Biochemist: A lysine on one strand of our target, a TonB C-terminal domain-containing protein, pairs with two acidic side chains of the starting nanobody.

The target is: MKKFLILILICFAQNIFSQATTKDSSDKTSPKNTEDLPYMPIGVVVEEDNPVYNTAGIEVKPEFPGGVEAMNSFIKQNFKNPKEGLKGKIYATFIIEKDGSLSDIKILRDLGHETGAEAIRVLKSFPKWSPGKQNNKTVRVLYSIPMVIN

The starting binder is: EVQLVESGGGLVKPGGSLRLSCAASGFTVEYYEMAWFRQAPGKEREFVSAIGVFDDTLYARSVKGRFTISRDNAKNSLYLQMNSLRAEDTAVYYCAALEGGLFSTPPGDYDYWGQGTLVTVSS

The predicted pose of the binder on its target:
């Protein structure tokens, strides 16, 4: 469960909009070992009529304009570091919607100093992505990134 | 052009150790989920280990406690330290990369693959 996640998040199955609400779900015994179980996707509720796909195995992946390298350059150029010399990774997940916009942005780990709020601001400023496709239809896709702050 | 090149395979006796390397070019290893798979003669390719974009790690049960996955962002490389090797670890080992994902164990779900490096564990 070091995946802060794994079982942890037995708390699934909620409305997509019901993000960080706690459940009882605080899995106190979690992440004792790094070798354990396959993960469940972090924090996303899959609705029966409007499913959210993983990037793994999807026929056409969603893409930031210019690809992963361009996305990371955009983050580097737009992230306002609140503390000189602050470095690290901010862990974020979000849904890339069928129109290429982002929703359900969650910051799973930040670096303190309100870097979580700044990360959200930067993510909300992303240009529209090319959406994912499966079976010739645009689909919603859960996407996970490290925002690397130097 | 994206490229993954594995190295470090070879012949080793049971109980021995090897360290596999995977040098990546055309993309930045730090931003991807990286994984090792292996394929023994006559068998399906199977999951060995992965390191995710959040630096969490996952291991197949058959290798837990013996293998350690890691990456070196400065060298843009992935590693697999294999200890206490057994005859059943004999296989071609493949490096793989996945954009944006949250752990996938099926081989068909990864975006990029290396050509593999052979590990033979034999007396």
């Amino acid at each position: 469960m070091k995946k802060f996640l794994i079982l942890i998040l037995i708390c699934f199955a909620q409305n997509i909009f019901s993000q960080a609400t706690t459940k009882d779900s605080s899995d106190k015994t979690s992440p004792k070992n790094t070798e354990d179980l396959p993960y469940m996707p972090i924090g996303v509720v899959v609705e029966e009529d409007n499913p959210v796909y993983n990037t793994a195995g999807i026929e056409v992946k969603p893409e930031f304009p210019g690809g992963v390298e361009a996305m990371n350059s955009f983050i580097k150029q737009n992230f306002k570091n609140p503390k000189e010399g602050l470095k690290g990774k901010i862990y974020a997940t979000f849904i890339i919607e069928k129109d290429g916009s982002l929703s359900d942005i969650k910051i799973l780990r930040d670096l303190g100093h309100e870097t979580g709020a700044e990360a959200i601001r930067v993510l909300k400023s992303f240009p529209k992505w090319s959406p994912g496709k499966q079976n010739n239809k645009t689909v919603r896709v859960l996407y996970s990134i490290p925002m690397v702050i130097n | 052009e994206v490229q993954l090149v594995e190295s470090g395979g070879g012949l080793v006796k049971p109980g021995g150790s090897l360290r596999l390397s995977c040098a990546a070019s055309g993309f930045t290893v730090e931003y991807y989920e990286m994984a090792w798979f292996r394929q023994a003669p006559g068998k399906e390719r199977e999951f060995v280990s992965a390191i995710g974009v959040f630096d969490d790690t996952l291991y197949a049960r058959s290798v837990k406690g013996r293998f350690t996955i890691s990456r070196d962002n400065a060298k843009n490389s992935l590693y697999l330290q294999m200890n206490s090797l057994r005859a059943e670890d004999t296989a071609v080992y493949y490096c793989a990369a996945l954009e944006g994902g949250l752990f996938s164990t099926p081989p068909g779900d990864y975006d990029y693959w290396g050509q593999g490096t052979l590990v033979t564990v034999s007396s």

Structural biologist: All structures and binding outcomes here are computed, not measured. Numbering runs sequentially along each chain, not by antibody convention.

Biochemist: The first trial changes binder tyrosine 31 to arginine, glycine 100 to leucine, aspartate 109 to serine and aspartate 111 to tyrosine. On the target, Tyr31 meets Val68, Asn72 and Val148; Gly100 hydrogen-bonds to Ser144, backbone to backbone; Asp109 touches Ala56 and Gly57; Asp111 salt-bridges Lys61. Does this improve or worsen predicted binding?

Structural biologist: It worsens it greatly, leaving no reliable pose. Losing the charge pair or crowding the backbone bond could contribute.

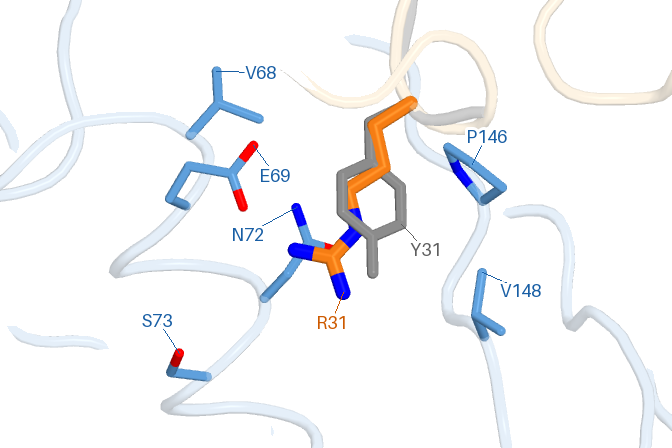
Tyrosine 31 to arginine, overlaid on the earlier pose, with the old side chain gray, the new orange, and target residues including Val68 and Asn72 blue. Only one of the repeated predictions is pictured each time, with dashes for its possible hydrogen bonds; the description keeps to bonds found in a majority of the models.

Biochemist: Next, binder glutamate 30 to tryptophan and aspartate 55 to glutamine. Both acids pair with target Lys89, and the glutamate also touches target Val148. Is modelled binding diminished?

Structural biologist: Yes, severely, and placement is uncertain. Neither newcomer offers the lysine a negative charge, a plausible cause.

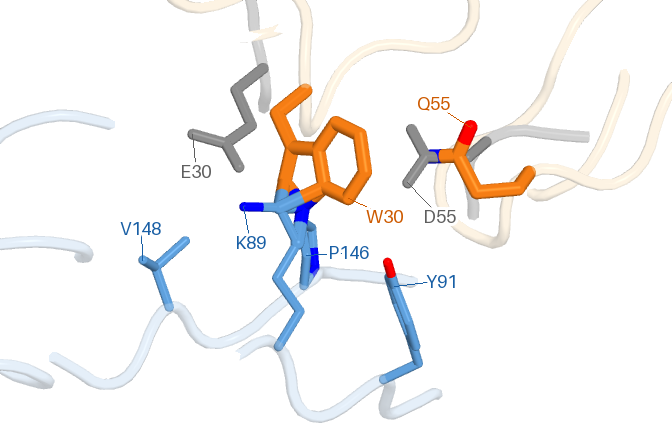
Glutamate 30 to tryptophan and aspartate 55 to glutamine, near target Lys89 and Val148.

Biochemist: Take binder leucine 58 to tryptophan and glutamate 99 to leucine. Leu58 touches target Pro38; Glu99 rests against target Val68 and hydrogen-bonds to target Tyr143 and, through its backbone, Thr55. Is this worse than the working design?

Structural biologist: Yes, predicted far worse, without a dependable pose. Leucine's side chain cannot hydrogen-bond, though tryptophan's bulk may matter too.

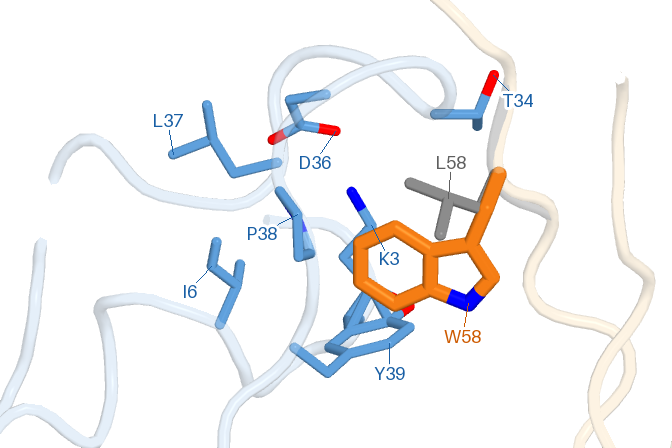
Leucine 58 to tryptophan, overlaid on the earlier pose near target Leu37 and Pro38.

Biochemist: Any benefit from binder phenylalanine 54 to leucine and aspartate 56 to leucine? Phe54 lies against target Tyr91, Thr93, Leu108 and Ser144; Asp56 grazes target Lys3.

Structural biologist: None; they are a large predicted liability. The geometry is unresolved, but leucine may cover those strands less well than a flat ring.

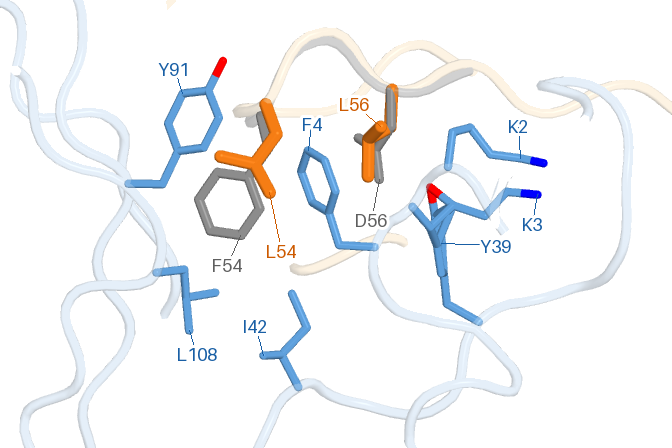
Phenylalanine 54 and aspartate 56 to leucine, overlaid on the earlier pose near target Lys3, Tyr91 and Leu108.

Biochemist: Now binder tyrosine 31 to phenylalanine, leucine 98 to glycine, glycine 100 to alanine and phenylalanine 103 to leucine. The first three contact target Val68, Ala56 and Ser144 respectively; Phe103 has no steady partner. Worse or better?

Structural biologist: Predicted worse. With no trustworthy pose, contacts cannot say which replacement is responsible.

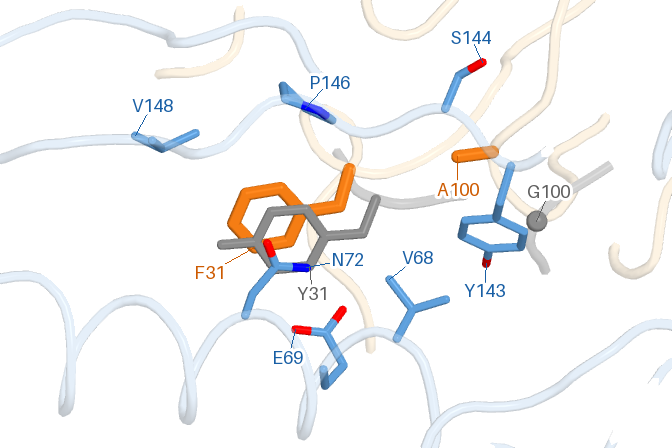
Tyrosine 31 to phenylalanine and glycine 100 to alanine, near target Val68 and Ser144.

Biochemist: Consider binder glutamate 30 to aspartate, glycine 100 to isoleucine, phenylalanine 103 to arginine and serine 104 to glutamate. Glu30 and Gly100 hold target Lys89 and Ser144; Ser104 brushes target Ala56. True or false: binding stays about equal?

Structural biologist: False; computed binding is much poorer, with no settled arrangement. Branched isoleucine might obstruct the close backbone approach that glycine allows.

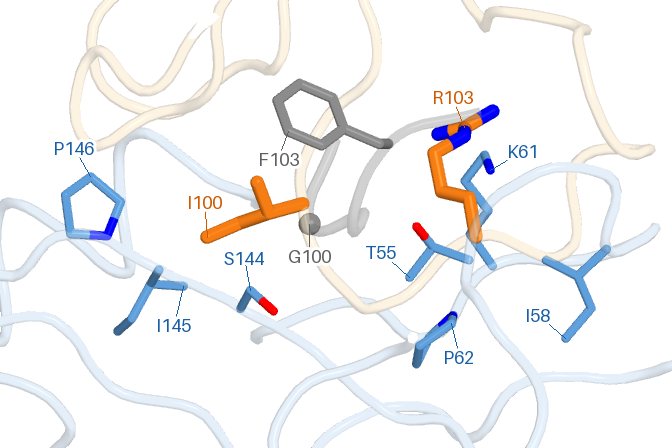
Glycine 100 to isoleucine and phenylalanine 103 to arginine, overlaid on the earlier pose near target Thr55 and Ser144.

Biochemist: Then binder threonine 28 to lysine, glutamate 30 to aspartate, tyrosine 31 to threonine and glycine 100 to serine. Thr28 hydrogen-bonds to target Glu69; the others meet target Lys89, Val68 and Ser144. Does binding improve or worsen?

Structural biologist: It worsens sharply in the prediction, and no clear pose emerges. Several contacts may be disturbed together. The start remains the working design.

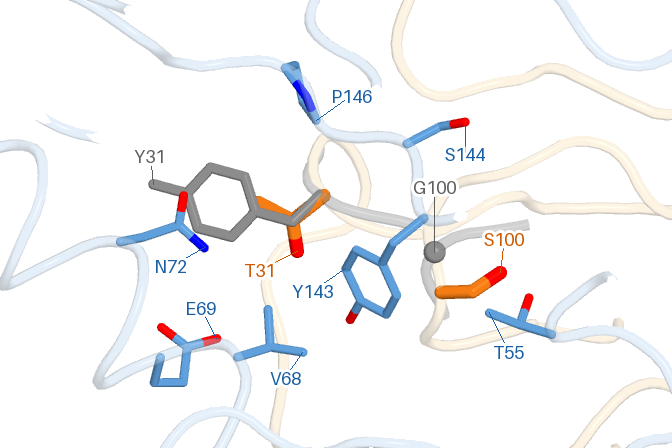
Tyrosine 31 to threonine and glycine 100 to serine, overlaid on the earlier pose near target Val68 and Ser144.

Biochemist: What about binder phenylalanine 27 to isoleucine, in CDR1? The ring only skims target Glu69. Is binding diminished?

Structural biologist: No, predicted binding is enhanced, and this becomes the working design. The pose shifts, but isoleucine skims the same residue, so contacts don't explain the gain.

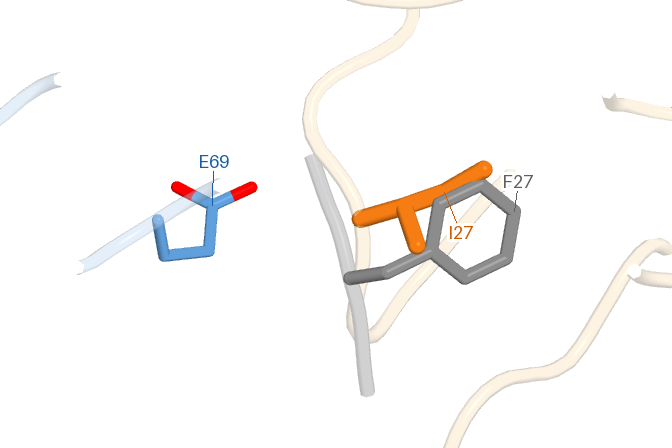
Phenylalanine 27 to isoleucine, beside target Glu69.

Biochemist: Next is binder glutamate 99 to glutamine, in CDR3, where the acid contacts target Thr55, Val68 and Tyr143. Is this variant worse?

Structural biologist: No, it is predicted about equivalent, and isn't kept. Glutamine retains target Val68 and the Tyr143 hydrogen bond, suggesting the charge is dispensable. As the pose shifts, binder Asp109 gains a backbone bond to target Lys61, while binder Leu98 leaves target Ala56.

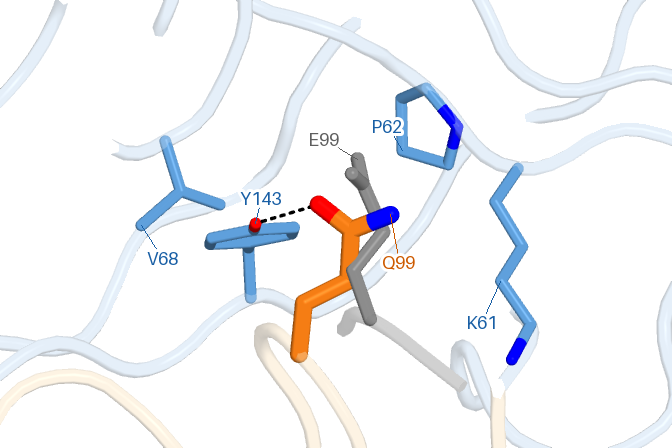
Glutamate 99 to glutamine, near target Val68 and Tyr143.

Biochemist: Any benefit from binder phenylalanine 103 to glycine? The ring now just brushes target Met40.

Structural biologist: None; it's a predicted liability. Glycine has no stable contact, and the shifted binder loses backbone bonds to target Ser144 and Thr55, plus packing against Lys61. Perhaps the ring braces CDR3, whereas glycine loosens it.

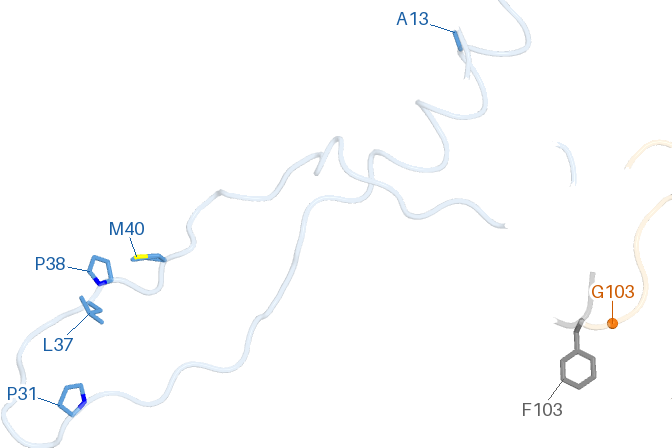
Phenylalanine 103 to glycine, near target Pro38 and Met40.

Biochemist: Take binder threonine 28 to glycine, phenylalanine 54 to threonine, aspartate 56 to asparagine and phenylalanine 103 to tyrosine. Thr28 bonds to target Glu69, Phe54 covers target Tyr91, Asp56 lacks a partner, and Phe103 grazes target Met40. Worse or better?

Structural biologist: Far worse, as modelled, with no convincing pose. Removing the hydroxyl at 28 or the ring at 54 could be costly.

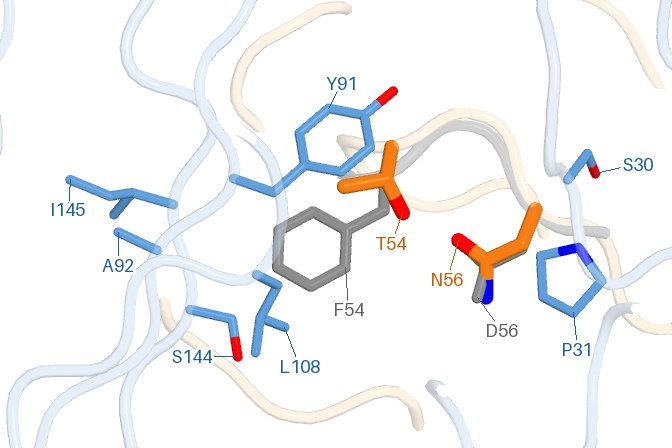
Phenylalanine 54 to threonine and aspartate 56 to asparagine, overlaid on the earlier pose near target Tyr91 and Leu108.

Biochemist: Now binder isoleucine 27 to tyrosine, aspartate 55 to leucine, glutamate 99 to leucine and leucine 102 to threonine. Their respective target partners include Glu69, faintly, Lys89, Tyr143 and Ser144. Binding matches the working design: true or false?

Structural biologist: False; expected binding is far weaker, and the pose is uncertain. Leucines can supply neither the salt bridge nor the side-chain hydrogen bond, which may contribute.

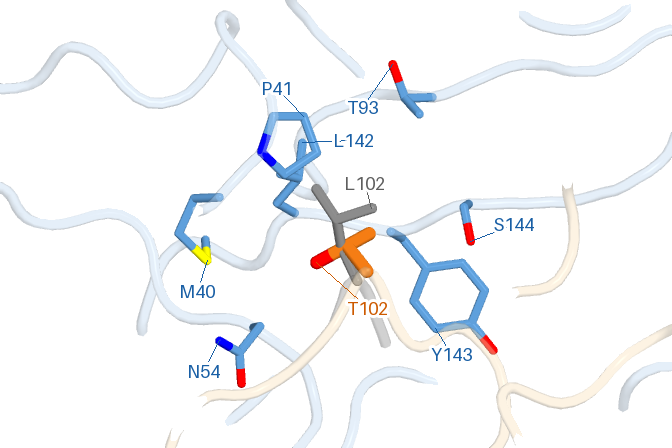
Leucine 102 to threonine, near target Leu142 and Ser144.

Biochemist: Consider binder glutamate 33 to glutamine, glycine 52 to asparagine, aspartate 56 to glutamate and glutamate 99 to glutamine. Only Glu99 has steady target contacts: Thr55, Val68 and Tyr143. Does this improve or worsen binding?

Structural biologist: It improves predicted binding, and all four carry forward. In the shifted pose, binder Gln99 touches target Val68 and hydrogen-bonds to target Pro62's backbone; the other three remain unengaged. Binder Asp109 gains hydrogen bonds to target Gly57 and Lys61. CDR3 may sit better, but Gln99 alone looks neutral, so credit belongs to the combination.

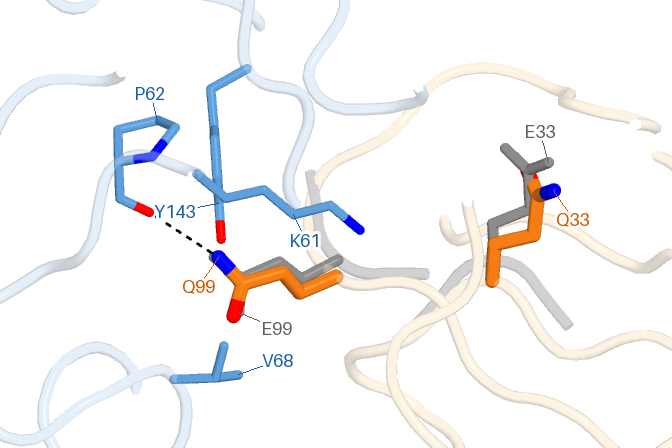
Glutamates 99 and 33 to glutamine, with target Pro62, Val68 and Tyr143.

Biochemist: Next, binder tyrosine 31 to leucine and leucine 98 to alanine. Tyr31 lies against target Val68, Glu69, Asn72 and Val148; Leu98 scarcely reaches target Lys61. Is binding diminished?

Structural biologist: No, modelled binding is enhanced, and both join the working design. The pose adjusts, with Leu31 against target Val68 and Asn72, and Ala98 grazing target Lys61. Compact, nonpolar leucine may suit that helix, though neither replacement is isolated.

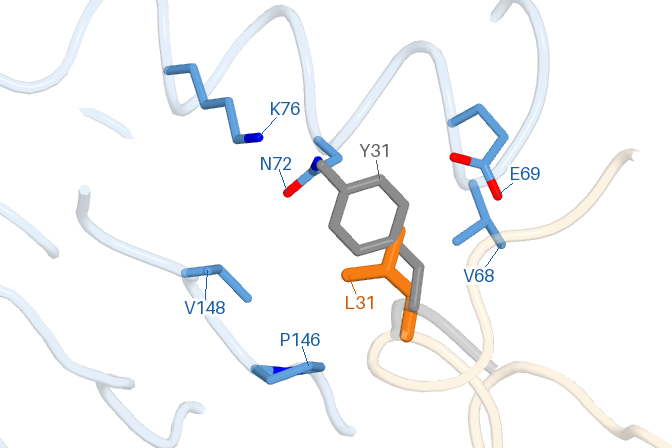
Tyrosine 31 to leucine, near target Val68 and Asn72.

Biochemist: And binder threonine 28 to glutamine with threonine 105 to glutamine? Thr28 hydrogen-bonds to target Glu69; Thr105 has no lasting contact. Is that worse?

Structural biologist: No, predicted about equivalent, so neither is kept. Gln28 preserves the hydrogen bonding, and Gln105 stays unengaged. The pose moves: binder Gln99 gains packing against target Lys61 while binder Glu30 loses its packing and salt bridge with target Lys89, possibly an even trade.

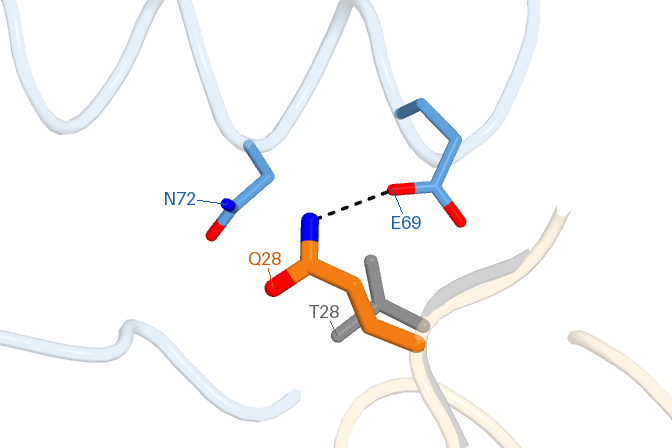
Threonine 28 to glutamine, near target Glu69 and Asn72.

Biochemist: Which design is best overall?

Structural biologist: The one carrying Ile27, Leu31, Gln33, Asn52, Glu56, Ala98 and Gln99. It is predicted to bind far better than the start, with a confidently modelled interface: EVQLVESGGGLVKPGGSLRLSCAASGITVELYQMAWFRQAPGKEREFVSAINVFDETLYARSVKGRFTISRDNAKNSLYLQMNSLRAEDTAVYYCAAAQGGLFSTPPGDYDYWGQGTLVTVSS

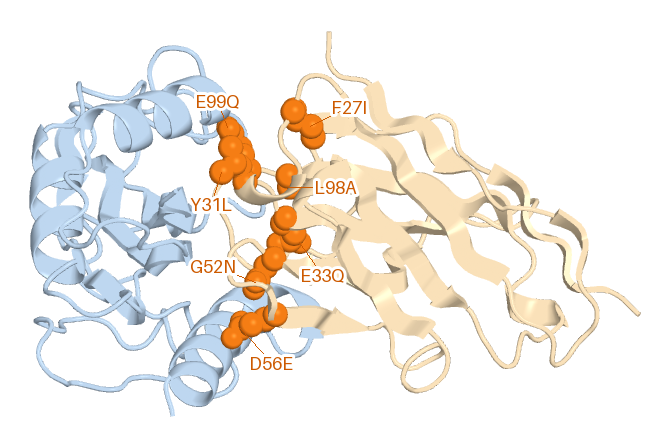
The final complex, target pale blue and binder pale orange, with side chains differing from the start as orange spheres.

Biochemist: What does this target want from a binder?

Structural biologist: Along the target's strands, the predictions favor an aromatic binder Phe54 against target Tyr91 and Leu108, and acids at binder 30 and 55 facing target Lys89, though the bridge from 30 seems expendable. At the helix, they favor a hydrogen-bonding side chain at binder 28 for target Glu69, with leucine at binder 31 and glutamine or glutamate at 99 against target Val68. Binder Asp109 and Asp111 engage the target loop around Lys61, through hydrogen bonds and a salt bridge respectively.

They also favor keeping binder Gly100 against target Ser144, and binder Phe103 despite its scant contact. Avoid glycine at 103 and, more tentatively because those replacements come in groups, larger residues at 100, leucine at 99, or losing the ring at 54 or the charge at 55.